Designing a nanobody against a Streptomycetaceae anti-anti-sigma factor

The target is an anti-anti-sigma factor from Streptomycetaceae, or possibly one domain of it: MTALPSPLLTVTAEEGPGWVRLRLTGDLDYDTSSELVARAMEQLAARPGLDELYLDCAGLEMCDSMGVSALLQVHRDTAARRVRLHVEEAPPFLDRIMRITGIDHLFARQEQKDRRPARGAGEEGPSDPHPSPTS

The starting nanobody, numbered sequentially along its chain: QVQLVESGGGLVQAGDSLRLSCAASGLTSSLFAAGWFRQAPGREREFVASINVEANEKYGTDSVKGRFAISRDNAKNTMYLQMNSLKPEDTAVYYCAALFTDDGGGLQDYWGQGTQVTVSS

Predicted structure:
Amino acid sequence: MTALPSPLLTVTAEEGPGWVRLRLTGDLDYDTSSELVARAMEQLAARPGLDELYLDCAGLEMCDSMGVSALLQVHRDTAARRVRLHVEEAPPFLDRIMRITGIDHLFARQEQKDRRPARGAGEEGPSDPHPSPTS
Amino acid sequence: QVQLVESGGGLVQAGDSLRLSCAASGLTSSLFAAGWFRQAPGREREFVASINVEANEKYGTDSVKGRFAISRDNAKNTMYLQMNSLKPEDTAVYYCAALFTDDGGGLQDYWGQGTQVTVSS
């Protein structure tokens, strides 16, 4: 008899002036992706004046294709509200996935101890798509 | 197994255009995302542009914004990078990479061997 079922995703919130941090522990997959999206939306709805949302991924054990889709949905929801989205402490597997998908450029990436004025690396999401070279 | 093969590189002059192709073979069930990376001599490989198929979203690094465009042709299992207004600093080996969904929803990455782009001033 094992003590507990398979790992779930735990999302805990920490807040400060103009920012919220969601700490992720466990698996971000088909069964848990909606929880992340729902929890991010709760924070955005509760704080219309939010500037920054941080996803602390240090405890993330796994991320599948549904997990990537959830991260993209959180990005879309934060962008719609002009909230800057940060990914912190991404494990190596998540770094690789984010790099190949190109979503790495959608998030600010910063060291743990500087949890305030993180800003995007000058990257824009889909909302700045006017590359119209005519050469 | 899945293989990615880049083509379309070459030597051009500043201001010219090139189109790179990334052809996939070895068929898998679904492409989740694909992108282009580049590596100049003595530098680390850097992200250039990508497309997320499920979200229908495209991304590009700032230095190529407005000049490079990524696209795909599902019928040919081919991704393209249109590079316009090329600059000498775009000189690099260009690699394509792709994430495919496996049976359990997990993601498997594949990389091409690269194609050289050289832009003379």

All structures and binding outcomes here are computed predictions, not laboratory measurements.

1. What does F32Y do? In the binder's CDR1, F32 rests against target S65, V68 and T101. The edit is predicted to improve binding, so this becomes the parent sequence for the next round. Y32 keeps those partners, and binder Y59 gains contact with target G102. Tyrosine probably preserves the ring's fit while its hydroxyl suits the partly polar surroundings.

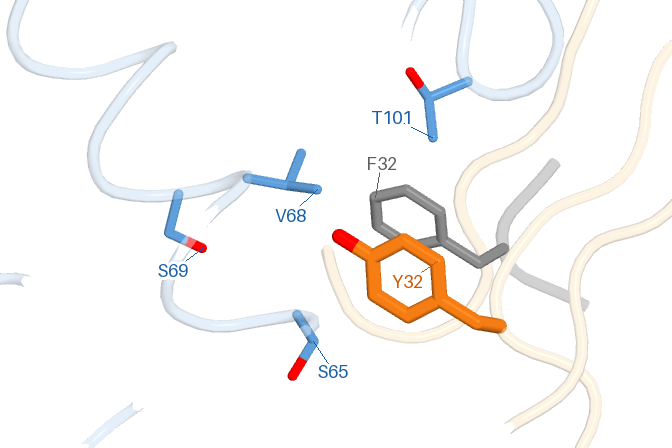
F32Y beside target S65, V68, S69 and T101, with the old side chain gray, the new one orange and target residues blue. These views use one predicted model apiece and draw its polar contacts as dashes; some don't hold up in repeat predictions, and the text doesn't count them.

2. How does S50T+L99D fare? S50 in CDR2 hydrogen-bonds to the backbone of target T101, while L99 in CDR3 sits against target I97 and I100. The pair is predicted to impair binding severely and is dropped. No reliable bound structure emerges. Burying a charge against two isoleucines is a plausible cause, though S50T may contribute.

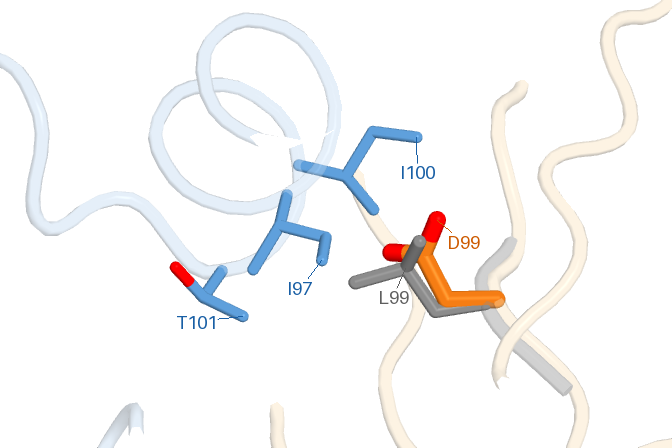
L99D overlaid on the parent's pose, with target I97, I100 and T101.

3. What happens with G35D+L107P? G35 in CDR1 grazes target I100, and L107 in CDR3 lies against target D64 and I97. Predicted binding is badly impaired, so the parent sequence stands. The variant cannot be placed with confidence. Aspartate may be unwelcome beside a hydrophobic residue, and proline could both reduce packing and bend the loop.

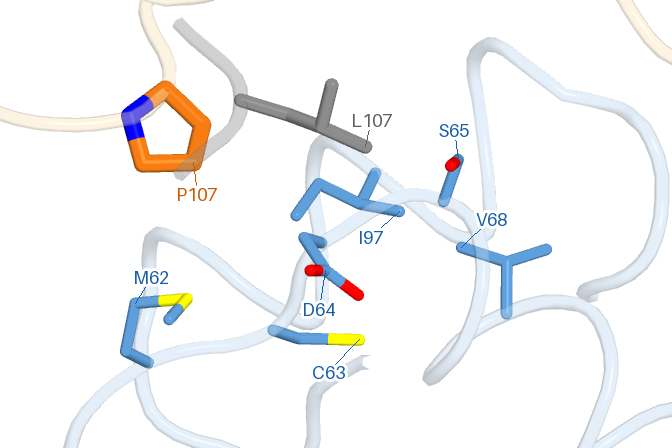
L107P overlaid on the parent's pose, with target residues including D64, S65 and I97.

4. What about G35L+L99Y? Binder G35 only brushes target I100, whereas L99 meets both I97 and I100. These edits are predicted to impair binding sharply, and neither is kept. The binding geometry is uncertain, but two larger side chains near the same target isoleucine may overcrowd it.

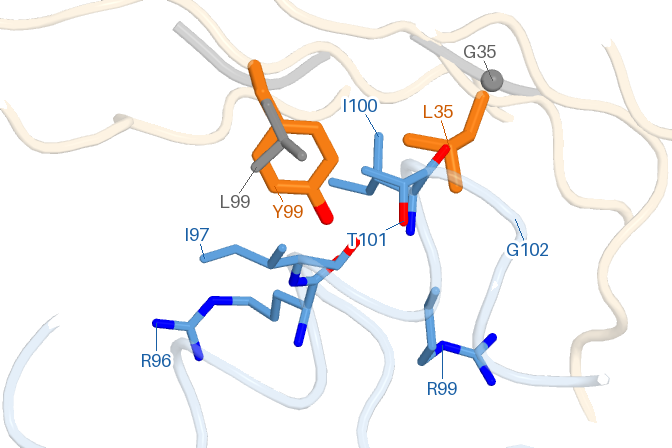
G35L+L99Y overlaid on the parent's pose, with target residues including I97, I100 and T101.

5. Where does A34L+L99F lead? A34 in CDR1 has marginal contact with target I100, and binder L99 covers target I97 and I100. A large impairment of binding is predicted, leaving the parent sequence unchanged. No dependable contacts can be assigned. Both replacements are hydrophobic, which suggests a problem of size or shape.

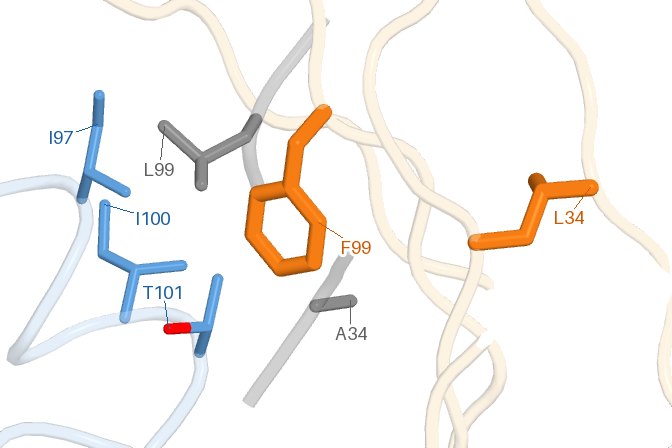
A34L+L99F with target I97, I100 and T101.

6. What is the effect of Y59F+L99F? Y59 in CDR2 leans on target G102 and I103, and binder L99 on the target's I97 and I100. The combination is predicted to impair binding greatly and is discarded. Its placement is unresolved. Losing the tyrosine hydroxyl might matter, but suspicion falls more on L99F, which is shared with the previous round.

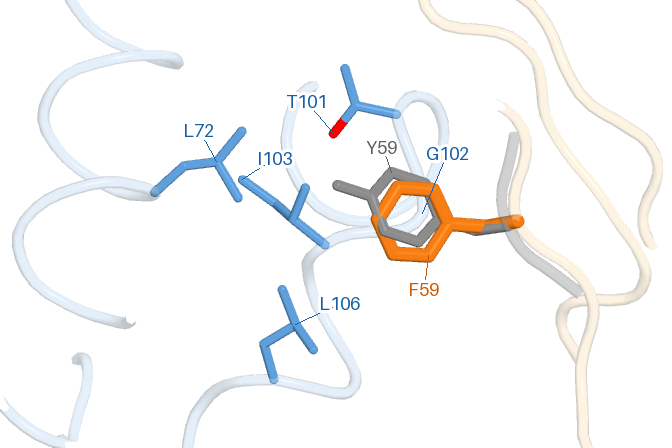
Y59F overlaid on the parent's pose, with target residues including G102, I103 and L106.

7. How about L99F+D109Y? Binder L99 touches target I97 and I100, while D109, also in CDR3, forms a salt bridge with target R96. Binding is predicted to be heavily impaired, and the parent sequence stays. No clear arrangement results. Tyrosine cannot supply the bridge's negative charge, which may compound a poor fit at binder position 99.

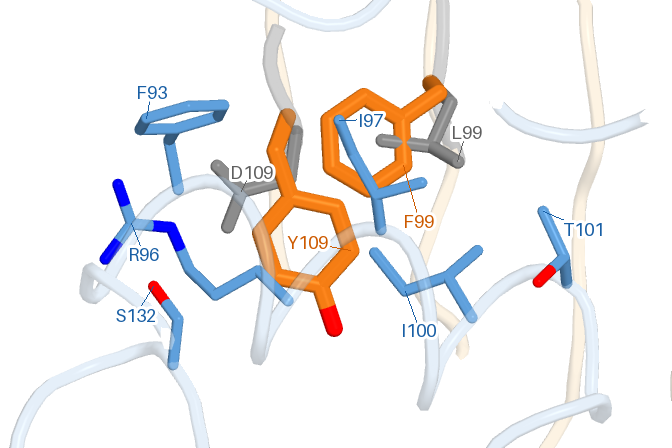
L99F+D109Y overlaid on the parent's pose, with target residues including R96, I97 and I100.

8. What comes of A55L+T101V? Neither A55 in CDR2 nor the binder's own T101 in CDR3 touches the target consistently. Together the edits are predicted to improve binding, and both join the parent sequence. L55 just reaches target S69 and L72, while V101 still has no lasting contact. Leucine may extend the hydrophobic surface in contact, but such a light touch does not settle which edit helps.

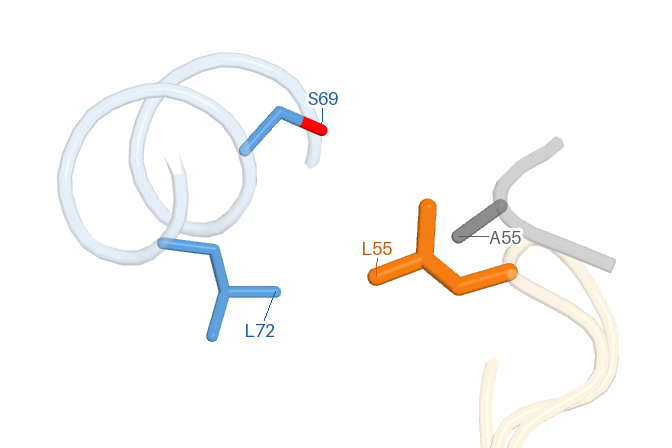
A55L with target S69 and L72.

9. What does Y32L+A97V change? Binder Y32 lies across target S65, V68 and T101, and A97 in CDR3 abuts target I100. The pair is predicted to impair binding and is set aside. The nanobody shifts: L32 retains only target T101, and V97 still meets I100. Binder Y59 loses target I103, and framework W111 loses target I100. Leucine probably covers less surface than the ring, and valine's extra bulk could contribute to the shift.

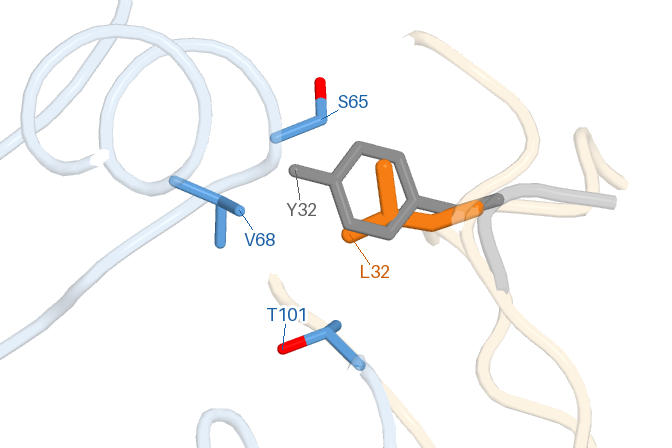
Y32L with target S65, V68 and T101, the parent overlaid on the new pose.

10. How does A33L+G106V play out? A33 in CDR1 nestles against target T101, and G106 in CDR3 skims target D64. Modelled binding is strongly impaired, so neither edit carries forward. There is no trustworthy complex to inspect. Leucine may not fit the alanine's space, or valine may restrict a turn that needs glycine's flexibility.

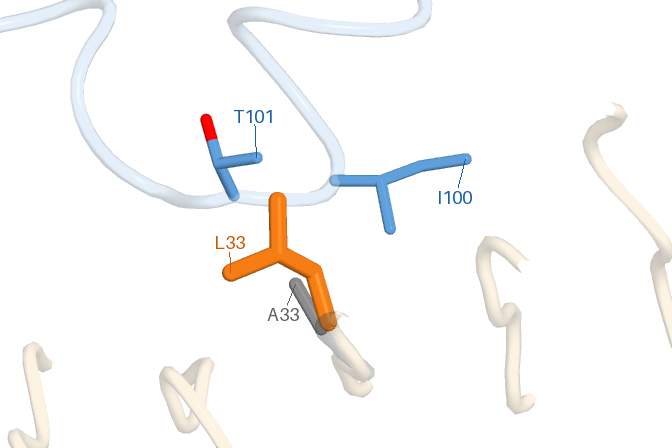
A33L overlaid on the parent's pose, with target I100 and T101.

11. What follows from K58T+D109E? K58 in CDR2 has no regular target partner, while binder D109 pairs with the positive charge of target R96. The edits are predicted to improve binding and enter the parent sequence. T58 stays out of steady contact, and E109 keeps the salt bridge while also reaching target I100. As the nanobody resettles, its A33 gains target I100, framework F47 trades target G102 for R99, and Y59 also leaves G102. Binder N52 takes over from S50 in hydrogen-bonding to target T101's backbone. Glutamate's longer reach may permit this arrangement, although K58T could share the credit.

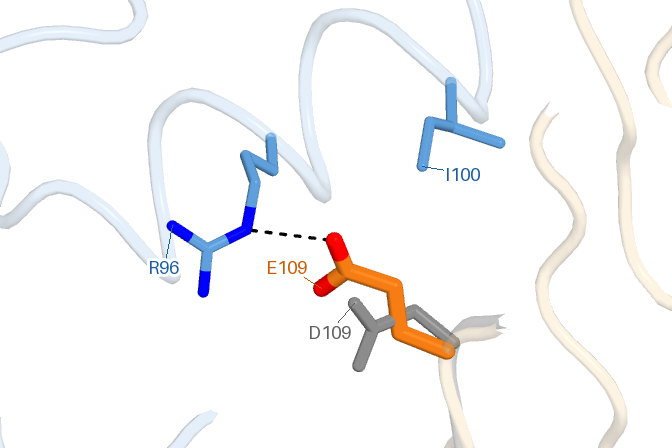
D109E with target R96 and I100, the parent overlaid on the new pose.

12. What does L99I do? Binder L99 still sits against target I97 and I100. This edit alone is predicted to impair binding severely, so leucine stays. I99 touches the same pair, but binder A33 loses target I100 and binder F47 loses target R99. Isoleucine branches closer to the backbone, which may disturb the surrounding fit. Hydrophobicity alone appears insufficient here.

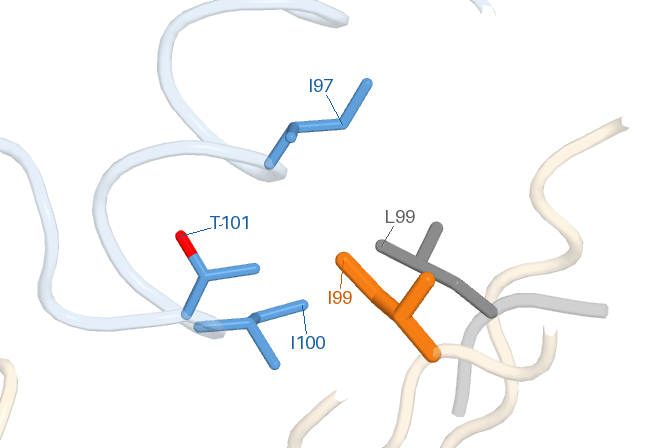
L99I with target I97, I100 and T101.

13. What happens with A34T+L107K? Binder A34 scarcely reaches target I100, while L107 contacts target D64, S65 and I97. A steep impairment of binding is predicted, and the parent sequence is retained. The variant has no convincing docked position. Although lysine could in principle pair with D64, its charge may be costly beside I97. A34T's share is unknown.

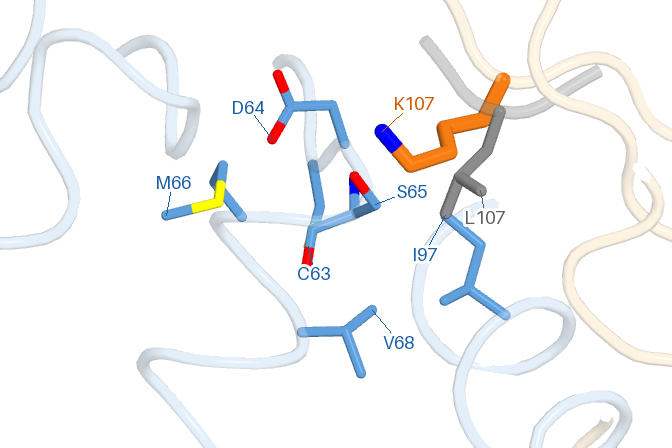
L107K overlaid on the parent's pose, with target residues including D64, S65 and I97.

14. And N52G+L107R? Binder N52 touches target T101 and hydrogen-bonds to its backbone, while L107 rests on target D64, S65 and I97. The pair is predicted to impair binding drastically and is not adopted. Its contacts cannot be read reliably. Glycine removes the hydrogen-bonding side chain and arginine brings charge near I97, so either edit could be responsible.

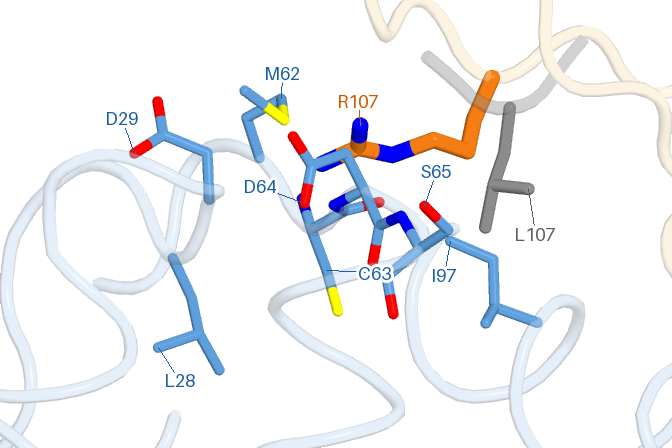
L107R overlaid on the parent's pose, with target residues including D64, S65 and I97.

15. How does Y32K+Y59T fare? Binder Y32 now touches target S65 and T101, and binder Y59 touches target H105. Binding is predicted to be greatly impaired, so both tyrosines remain. K32 keeps only S65, and T59 still meets H105. The nanobody moves: its A33 loses target I100, F47 returns from target R99 to G102, and the hydrogen bond to target T101 passes from N52 back to S50. The broad rings may help hold the parent's orientation.

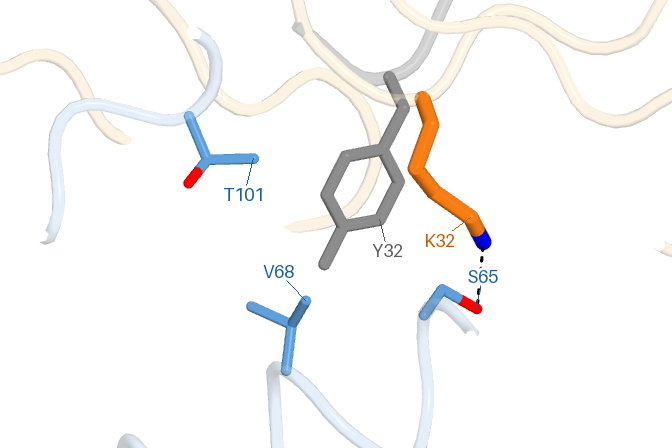
Y32K with target S65, V68 and T101.

16. What is the effect of Y32F+E109D? Binder Y32 contacts target S65 and T101, while E109 bridges to target R96 and touches I100. Restoring these two starting residues is predicted to impair binding sharply, and the parent sequence holds. Both retain their partners, and F32 adds target V68. Elsewhere, binder E54 hydrogen-bonds to target S69, W111 gains target I100, F47 swaps target R99 for G102, and A33 loses I100. The contacts do not readily explain so large a drop, though the A33 and F47 losses echo rounds 12 and 15.

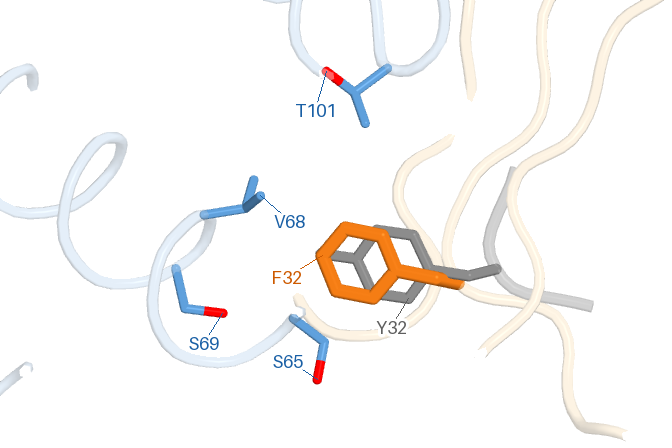
Y32F with target S65, V68, S69 and T101.

The best design comes from round 11, carries F32Y+A55L+K58T+T101V+D109E, and is predicted to bind far better than the start: QVQLVESGGGLVQAGDSLRLSCAASGLTSSLYAAGWFRQAPGREREFVASINVELNETYGTDSVKGRFAISRDNAKNTMYLQMNSLKPEDTAVYYCAALFVDDGGGLQEYWGQGTQVTVSS

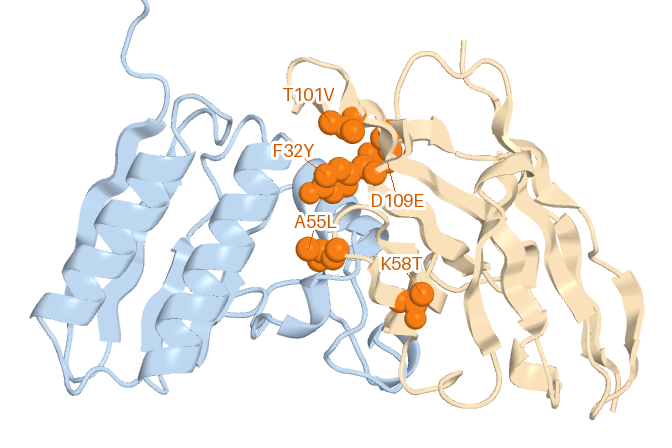
The final complex, with the target pale blue, the binder pale orange and side chains that differ from the start as orange spheres.

The predictions favor a close hydrophobic fit around the target's helical I97, I100 and T101. The binder supplies it with leucines at 99 and 107, small alanines at 33 and 97, and framework F37, with F47 alongside on target R99. L99 has the most direct support, since even isoleucine fares much worse.

Around this core, they favor tyrosine at binder position 32, against target S65 and T101, and an acidic residue at 109 facing target R96. Glutamate looks preferable there, although it is never tested alone. Binder N52 hydrogen-bonds to target T101's backbone, and the backbone of binder G105 to target S65. At the edges, hydrophobic L55 meets target L72 and aromatic Y59 meets target H105.

The predictions disfavor reshaping binder L99, putting charge or proline at 107, enlarging positions 33 to 35, and removing the ring at 32. Apart from L99I, these warnings rest on paired edits, so the blame on any one position remains an inference.